# Mutating a minibinder against holo-[acyl-carrier-protein] synthase

The target is holo-[acyl-carrier-protein] synthase from Bacteroidota.

Target sequence: MNIYGIGTDLVDIKRFDKKLANPQFVDLIFTIKEIDYCLSRKNSAESFAARFAAKEAYMKALGSGWTKEANFKEIEIIKDNQGKPFIQLHGESKVHFEKSHLKEIFVSLSHTTASASAFVIITK

Starting binder, the first template: MSEEEFQRVLKAMQESLKKLIEANKGKSDDEKDKIFKKWLLDYITYLPKQGIANVDDSRELLYEIWDKYIELVNQ

Predicted starting complex, target first:
């Protein structure tokens, strides 16, 4: 296994929660599945902020910024049957990942009451 | 980017946004939202490709520009 890149990100939950008040902002960043999941949680702001952090951590791990090949809505955080988070890529972000001959994406999420964080590893 | 570079980029984006809003004043809120998101994607995705903005810079620009967009459409 070879590590292509790592990325970490921290998101201030109160600042981000202010953005969540606008449905068009939420729609820019999150998929329908992500929205449904986050709204089902007791503290939806923490769940949203953690996913936003994961998307930014992915961009950092890839070595890029927010681009058409690493786009927020195309970097979807999903849970498996065991509740473990993973990233599923869509669209041009998926195409770029495959064309770059990258192998796997690992993600971990955490939060306090004030901050959400994510850590991403991309292998090659 | 430096604080000076950040403010220069932000000001340029805000001026471009003002023109965009004015040009589309007669459109529905839904149409304006789509136009804004396309403009935002084109603008902000360009900056990292040119090495101007990292992920953290882009997040701060997104936050500031979104606040400005809400301000302008509520006038």
């Amino acid at each position: 296994m070879n590590i292509y890149g790592i990325g970490t990100d921290l998101v201030d939950i109160k600042r981000f929660d202010k953005k969540l008040a606008n449905p068009q902002f939420v729609d820019l960043i999150f998929t329908i599945k992500e929205i449904d999941y986050c709204l089902s949680r007791k503290n939806s702001a923490e769940s949203f902020a953690a996913r936003f952090a994961a998307k930014e951590a992915y961009m950092k791990a890839l070595g890029s910024g927010w681009t058409k090949e690493a786009n927020f809505k195309e970097i979807e955080i999903i849970k498996d049957n065991q509740g473990k988070p993973f990233i599923q890529l869509h669209g041009e972000s998926k195409v770029h990942f495959e064309k770059s001959h990258l192998k796997e994406i690992f993600v971990s999420l955490s939060h306090t009451t004030a901050s959400a964080s994510a850590f991403v590893i991309i292998t090659k | 980017m430096s604080e000076e570079e950040f403010q220069r980029v932000l000001k340029a984006m805000q001026e471009s946004l003002k023109k965009l809003i004015e040009a589309n004043k007669g459109k529905s809120d839904d149409e304006k939202d789509k136009i804004f998101k396309k403009w935002l994607l084109d603008y902000i995705t360009y900056l990292p490709k040119q090495g101007i903005a990292n992920v953290d810079d882009s997040r701060e620009l997104l936050y500031e520009i979104w606040d400005k967009y809400i301000e302008l459409v509520n006038q």

All structures and binding outcomes here are predictions from modeled interfaces, not measurements.

## The helix 3 face

The first mutant is L62Y+D67L. In the template, binder Leu62 rests against target Phe25 and Trp66, and binder Asp67 forms a salt bridge with target Lys19. The predicted effect is a sharp reduction in binding. No reliable bound arrangement emerges. A crowded hydrophobic contact or a lost charge pair could be responsible, but the double mutation cannot distinguish them.

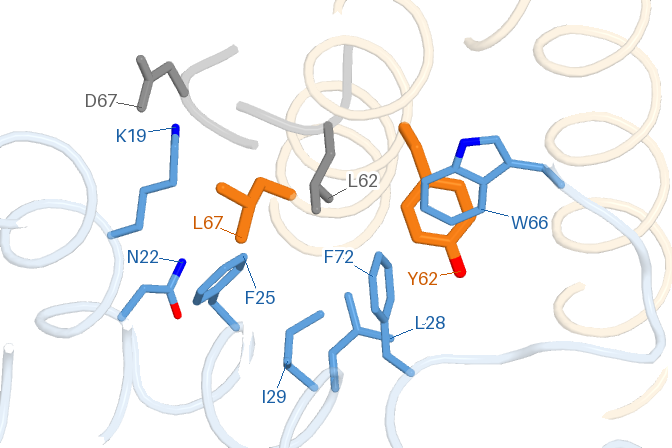
L62Y+D67L near target Lys19, Phe25 and Trp66, with old side chains in gray, new ones in orange and target residues in blue. In every panel, a dashed line is a polar contact in that particular model; the description keeps to bonds found in a majority of the models.

S58A removes the hydroxyl from binder Ser58, which has no consistent contact with the target. The mutant's modeled grip is far looser than the template's. It cannot be placed on the target with confidence, and the contacts do not explain why.

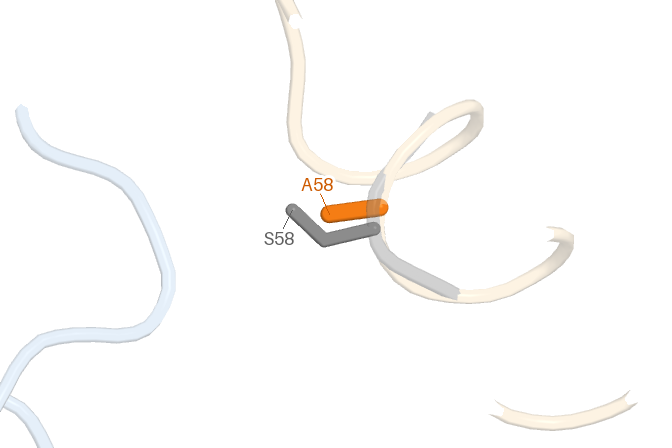
S58A, overlaid on the template's pose.

I70N puts a polar amide in place of binder Ile70, which only grazes target Asn22. The mutation is predicted to disfavor complex formation. The asparagine also grazes that residue, while binder Val55 and Ser58 gain contacts with target Gly65 and Trp66, respectively. These changes do not account for the loss, though asparagine's low helix propensity may contribute.

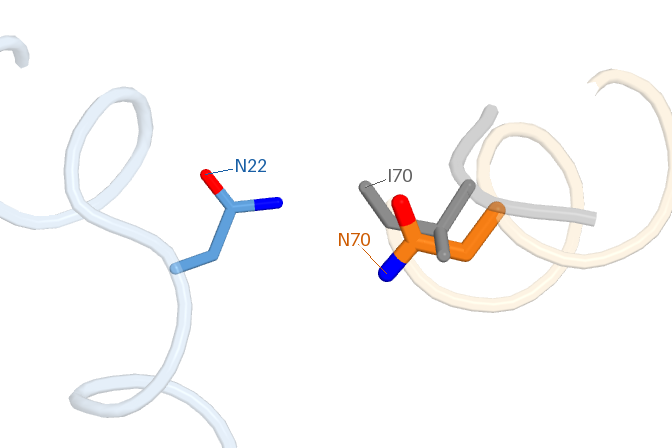
I70N beside target Asn22.

E60F substitutes an aromatic ring for binder Glu60, the salt-bridge partner of target Arg15. With it in place, the target is expected to be engaged far less well. The ring finds no steady partner. Despite some new contacts along helix 3, binder Lys37 loses target Gln24 and binder Leu41 loses target Trp66, suggesting a disturbance that reaches beyond one charge pair.

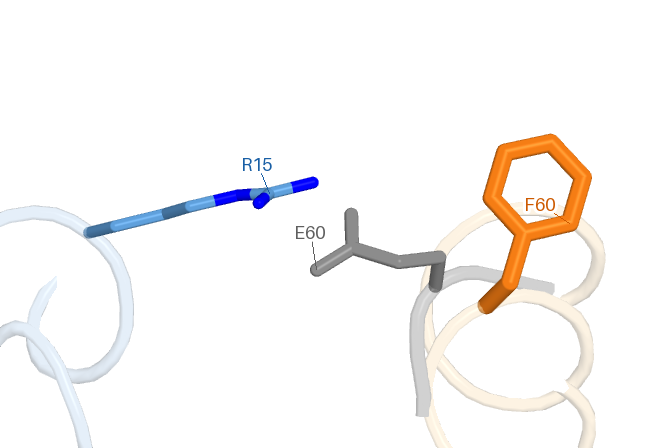
E60F beside target Arg15.

R59T shortens binder Arg59, which forms salt bridges with target Asp9 and Glu56 and lies against target Phe52, near the like-charged target Arg15. This mutant is dropped, as its predicted binding is far worse. Threonine keeps the packing and hydrogen-bonds to target Glu56, but both salt bridges vanish, along with the same helix 2 contacts lost in E60F. New bonds to the backbone of target Gly65 and Trp66 apparently cannot replace arginine's hold on two carboxylates.

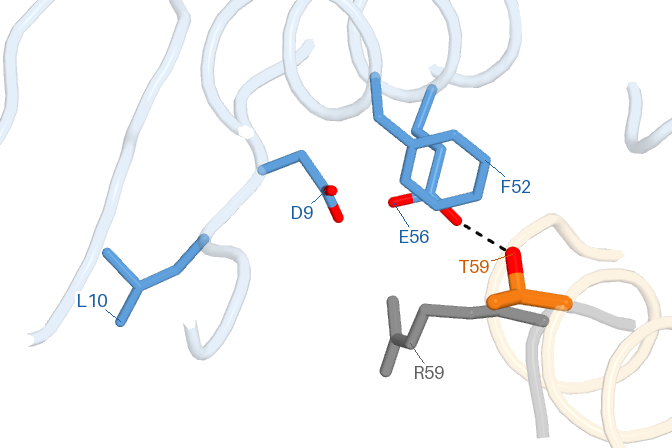
R59T among target Asp9, Leu10, Phe52 and Glu56.

## Helix 2 beside target Gln24, Asp27 and Leu28

K37F replaces binder Lys37, which pairs with target Asp27, hydrogen-bonds to the backbone of target Gln24 and leans on both that residue and target Leu28. Carrying this mutation, the design is predicted to be a much weaker binder. The model finds no dependable complex, plausibly because a rigid, uncharged ring can supply neither polar interaction.

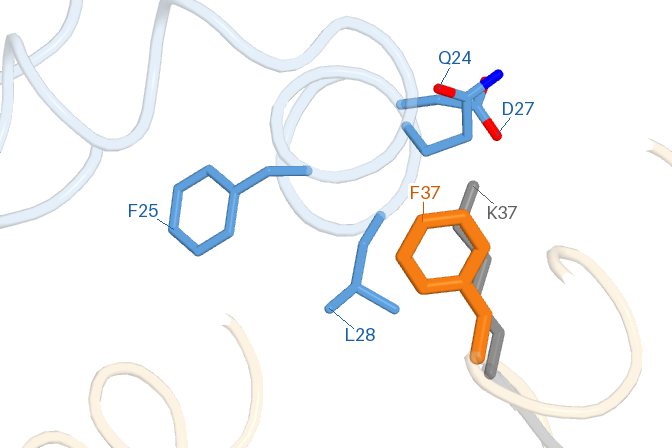
K37F, overlaid on the template's pose, near target Gln24, Asp27 and Leu28.

D33F+K37R changes the same lysine together with binder Asp33, which sits against target Gln24. What the pair does is boost predicted binding, and this mutant becomes the template. Binder Phe33 lies on target Gln24 and Asp27. Binder Arg37 keeps the salt bridge and the contact with target Leu28, although it loses target Gln24 and approaches the positive target Lys73. Contacts also shift farther along helix 2. Removing an acid near target Asp27 while retaining a positive partner may help, but neither mutation can be credited alone.

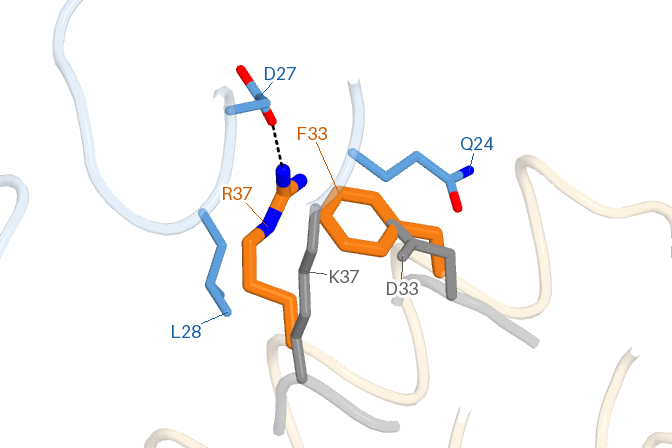
D33F+K37R beside target Gln24, Asp27 and Leu28.

## The center and flanks of helix 3

E60D+D67L alters two binder acids, Glu60 and Asp67, which pair with target Arg15 and Lys19, respectively. The computed grip is far looser than that of the new template. No trustworthy pose remains to inspect. Aspartate has less reach than glutamate and leucine has no charge, so both pairings may suffer, in unknown proportion.

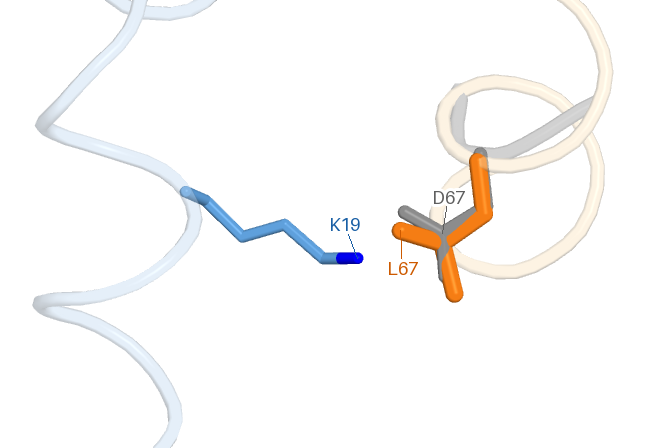
D67L, overlaid on the template's pose, beside target Lys19.

R59K+D67Y exchanges the binder arginine that bridges target Asp9 and Glu56, along with the aspartate facing target Lys19. The pair is predicted to strongly disfavor complex formation. Again the binding arrangement is uncertain. Lysine preserves the charge but lacks arginine's broad, flat array of hydrogen-bond donors. That may matter here, although the tyrosine could equally be responsible.

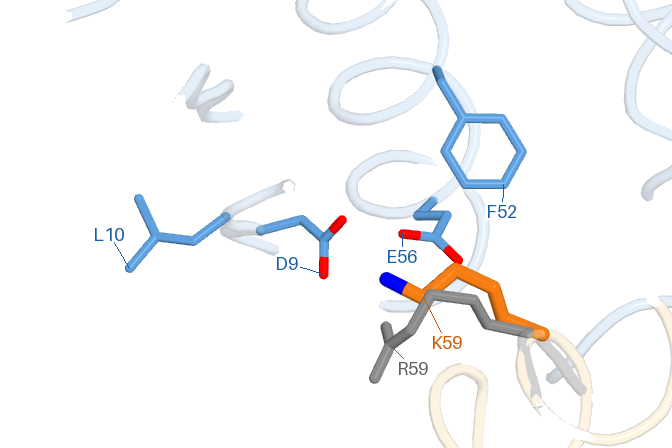
R59K, overlaid on the template's pose, near target Asp9, Phe52 and Glu56.

L62Y now appears alone. In this template, binder Leu62 nestles among target Phe25, Ile29, Phe52, Trp66 and Phe72. With tyrosine in place, modeled engagement of the target is far poorer. No convincing complex forms, probably because this hydrophobic pocket cannot accommodate a larger ring with a polar hydroxyl. L62Y may therefore have been enough to account for the first mutant's result.

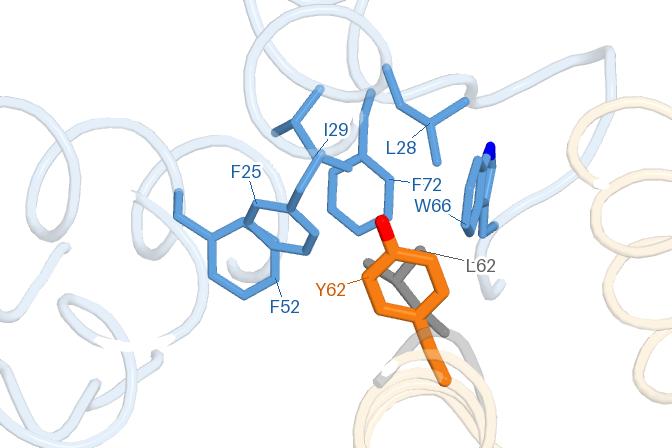
L62Y among target Phe25, Ile29, Phe52, Trp66 and Phe72.

Y69F removes the hydroxyl from binder Tyr69, which just brushes target Gln24. The prediction is essentially no gain and no loss, so the template stays. Phenylalanine makes the same glancing contact, suggesting that the hydroxyl contributes little at this edge.

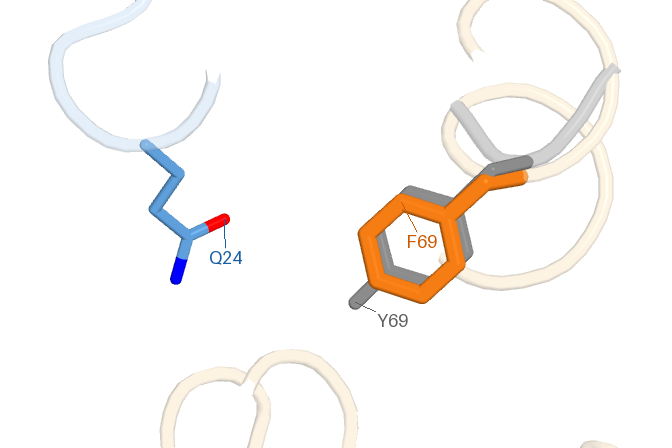
Y69F near target Gln24.

## Along helix 2 to the target's Gly65–Asn71 loop

K38E reverses the charge of binder Lys38, which has no steady partner on the target. Carrying it, the design is expected to be a stronger binder, and it becomes the template. The glutamate makes no steady contact either, but its neighbors rearrange. Binder Asp42 gains a salt bridge with target Lys68, binder Leu41 meets target Asn71, and binder Thr45 meets target Thr67, while some other contacts with this loop disappear. The benefit seems indirect: a more negative helix surface may suit the approach of target Lys68.

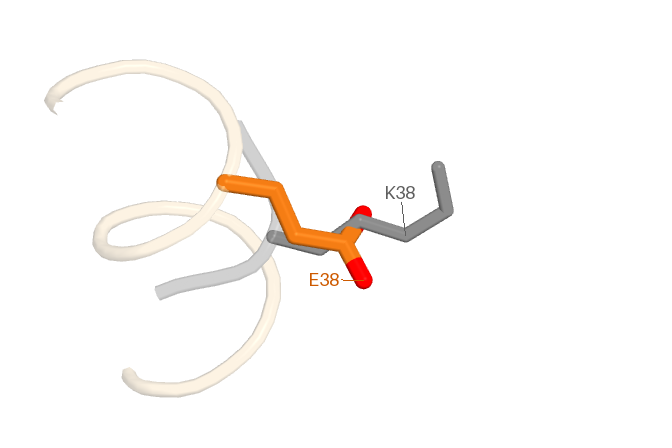
K38E on the binder.

F33Q puts an amide in place of binder Phe33, which now covers target Gln24 and Leu28. Its predicted effect is to reduce binding greatly. Glutamine touches and hydrogen-bonds to target Gln24 but no longer reaches target Leu28, and binder Pro48 loses target Thr67. A broad aromatic surface appears to be worth more here than the added hydrogen bond.

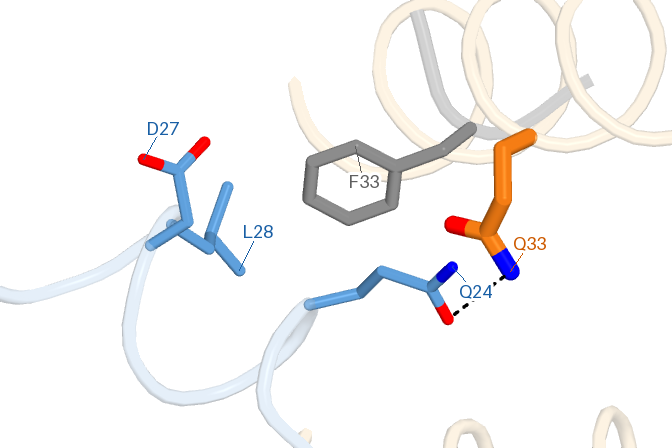
F33Q near target Gln24, Asp27 and Leu28.

P48T replaces binder Pro48, which rests on target Thr67. The modeled grip is tighter than before, and the mutation joins the template. Threonine lies along target Gly65, Trp66 and Thr67 and hydrogen-bonds to the backbone of that tryptophan. Proline cannot donate a hydrogen bond, so a compact residue that can is probably a better match for the loop's accessible backbone.

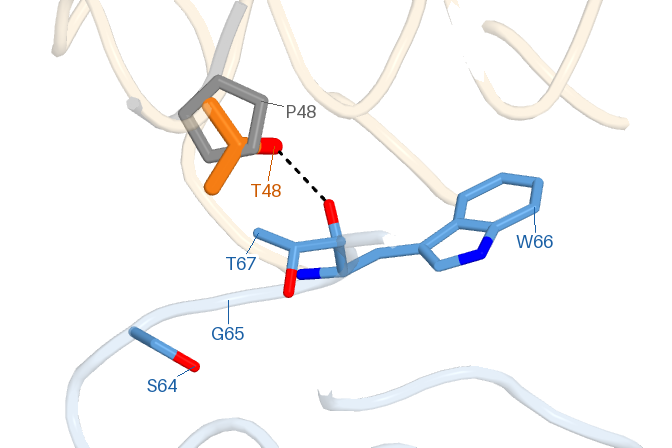
P48T against target Ser64, Gly65, Trp66 and Thr67.

## Around target Trp66 and the interface rim

I44V+E60M trims binder Ile44, which contacts target Trp66, and removes the charge of binder Glu60, which pairs with target Arg15. The combination is predicted to leave complex formation about the same, and it is not retained. Valine still reaches the tryptophan, and methionine lies against the arginine. Unless the two mutations offset each other, this salt bridge seems replaceable, perhaps because flexible methionine maintains a contact that phenylalanine does not.

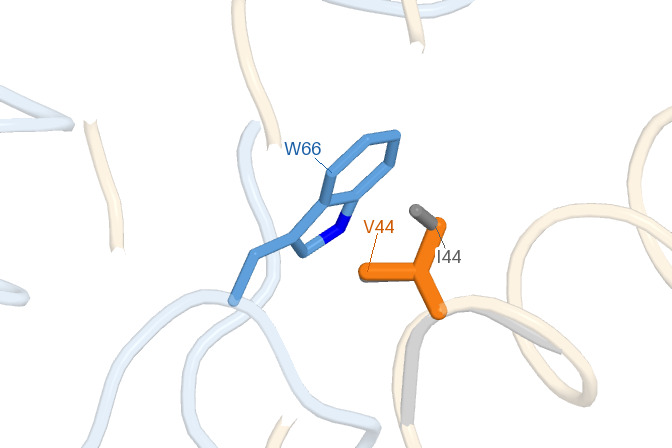
I44V beside target Trp66.

D29K+D57E changes binder Asp29, which skims target Gln24, and binder Asp57, which has no regular target contact. With both in place, the target is expected to be engaged about as well as by the template, which stays unchanged. The lysine remains marginal and the glutamate finds no partner, so both probably lie too far out to matter much.

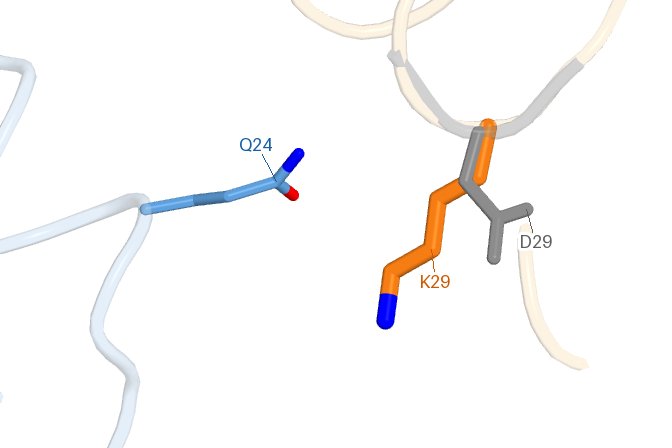
D29K near target Gln24.

F33Y+S58A adds a hydroxyl to binder Phe33, which lies on target Gln24 and Leu28, and takes one from binder Ser58, now against target Trp66. The computed result is no clear gain or loss, and the template stands. Tyrosine rests on target Gln24 and Asp27, hydrogen-bonding to the latter and to the backbone of target Gln24 and Leu28. Alanine retains the tryptophan contact. The contrast with S58A alone suggests that this template is more tolerant, or that the tyrosine masks a cost.

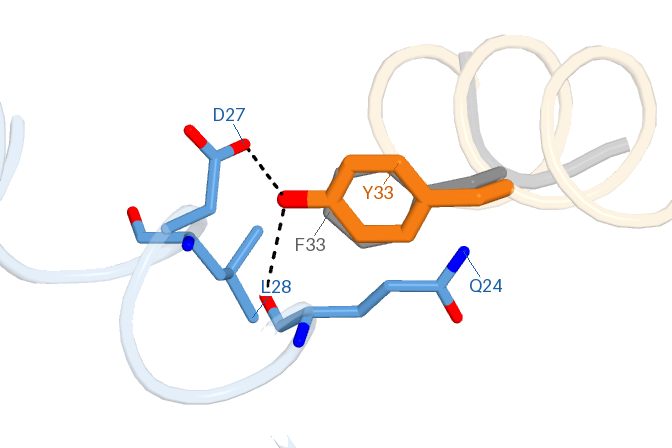
F33Y beside target Gln24, Asp27 and Leu28.

## The whole interface

The best design is D33F+K37R+K38E+P48T. It has a confidently modeled interface and is predicted to bind far better than the starting binder.

Final sequence: MSEEEFQRVLKAMQESLKKLIEANKGKSDDEKFKIFREWLLDYITYLTKQGIANVDDSRELLYEIWDKYIELVNQ

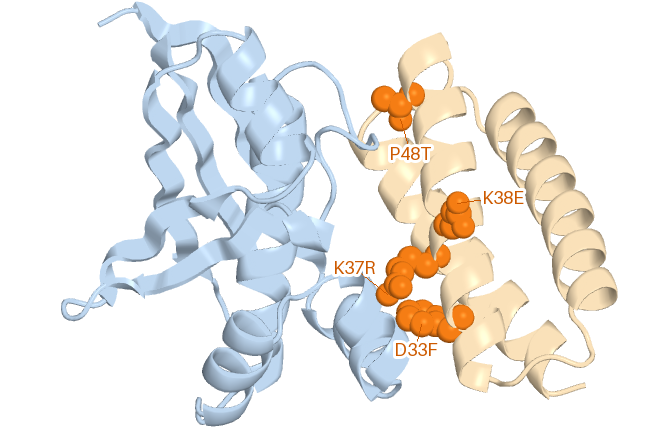
The final complex, with the target in pale blue, the binder in pale orange and the side chains that differ from the start as orange spheres.

The predictions favor a closely fitted hydrophobic center bordered by complementary charges. On helix 3, they favor leucine at binder position 62, against target Phe25, Phe52 and Trp66, and arginine at 59, bridging target Asp9 and Glu56. Binder Val55, Tyr63 and Trp66 supply further packing, although no mutant tests them. Binder Asp67 is prudent to keep opposite target Lys19, but it is never changed alone. Binder position 60 appears to accept glutamate or methionine, both of which reach target Arg15.

On helix 2, the models prefer an aromatic ring at binder position 33, a long positive side chain at 37 facing target Asp27, glutamate over lysine at 38, and threonine at 48 against the loop backbone. Isoleucine or valine at 44 maintains contact with target Trp66. The changes tried at peripheral binder positions 29, 57 and 69 offer little.

The predictions argue against tyrosine at binder position 62, phenylalanine at 37 or 60, threonine at 59, glutamine at 33 and asparagine at 70. They also call for care at 38 and 58, where mutating a residue with no steady target contact can still change the modeled binding.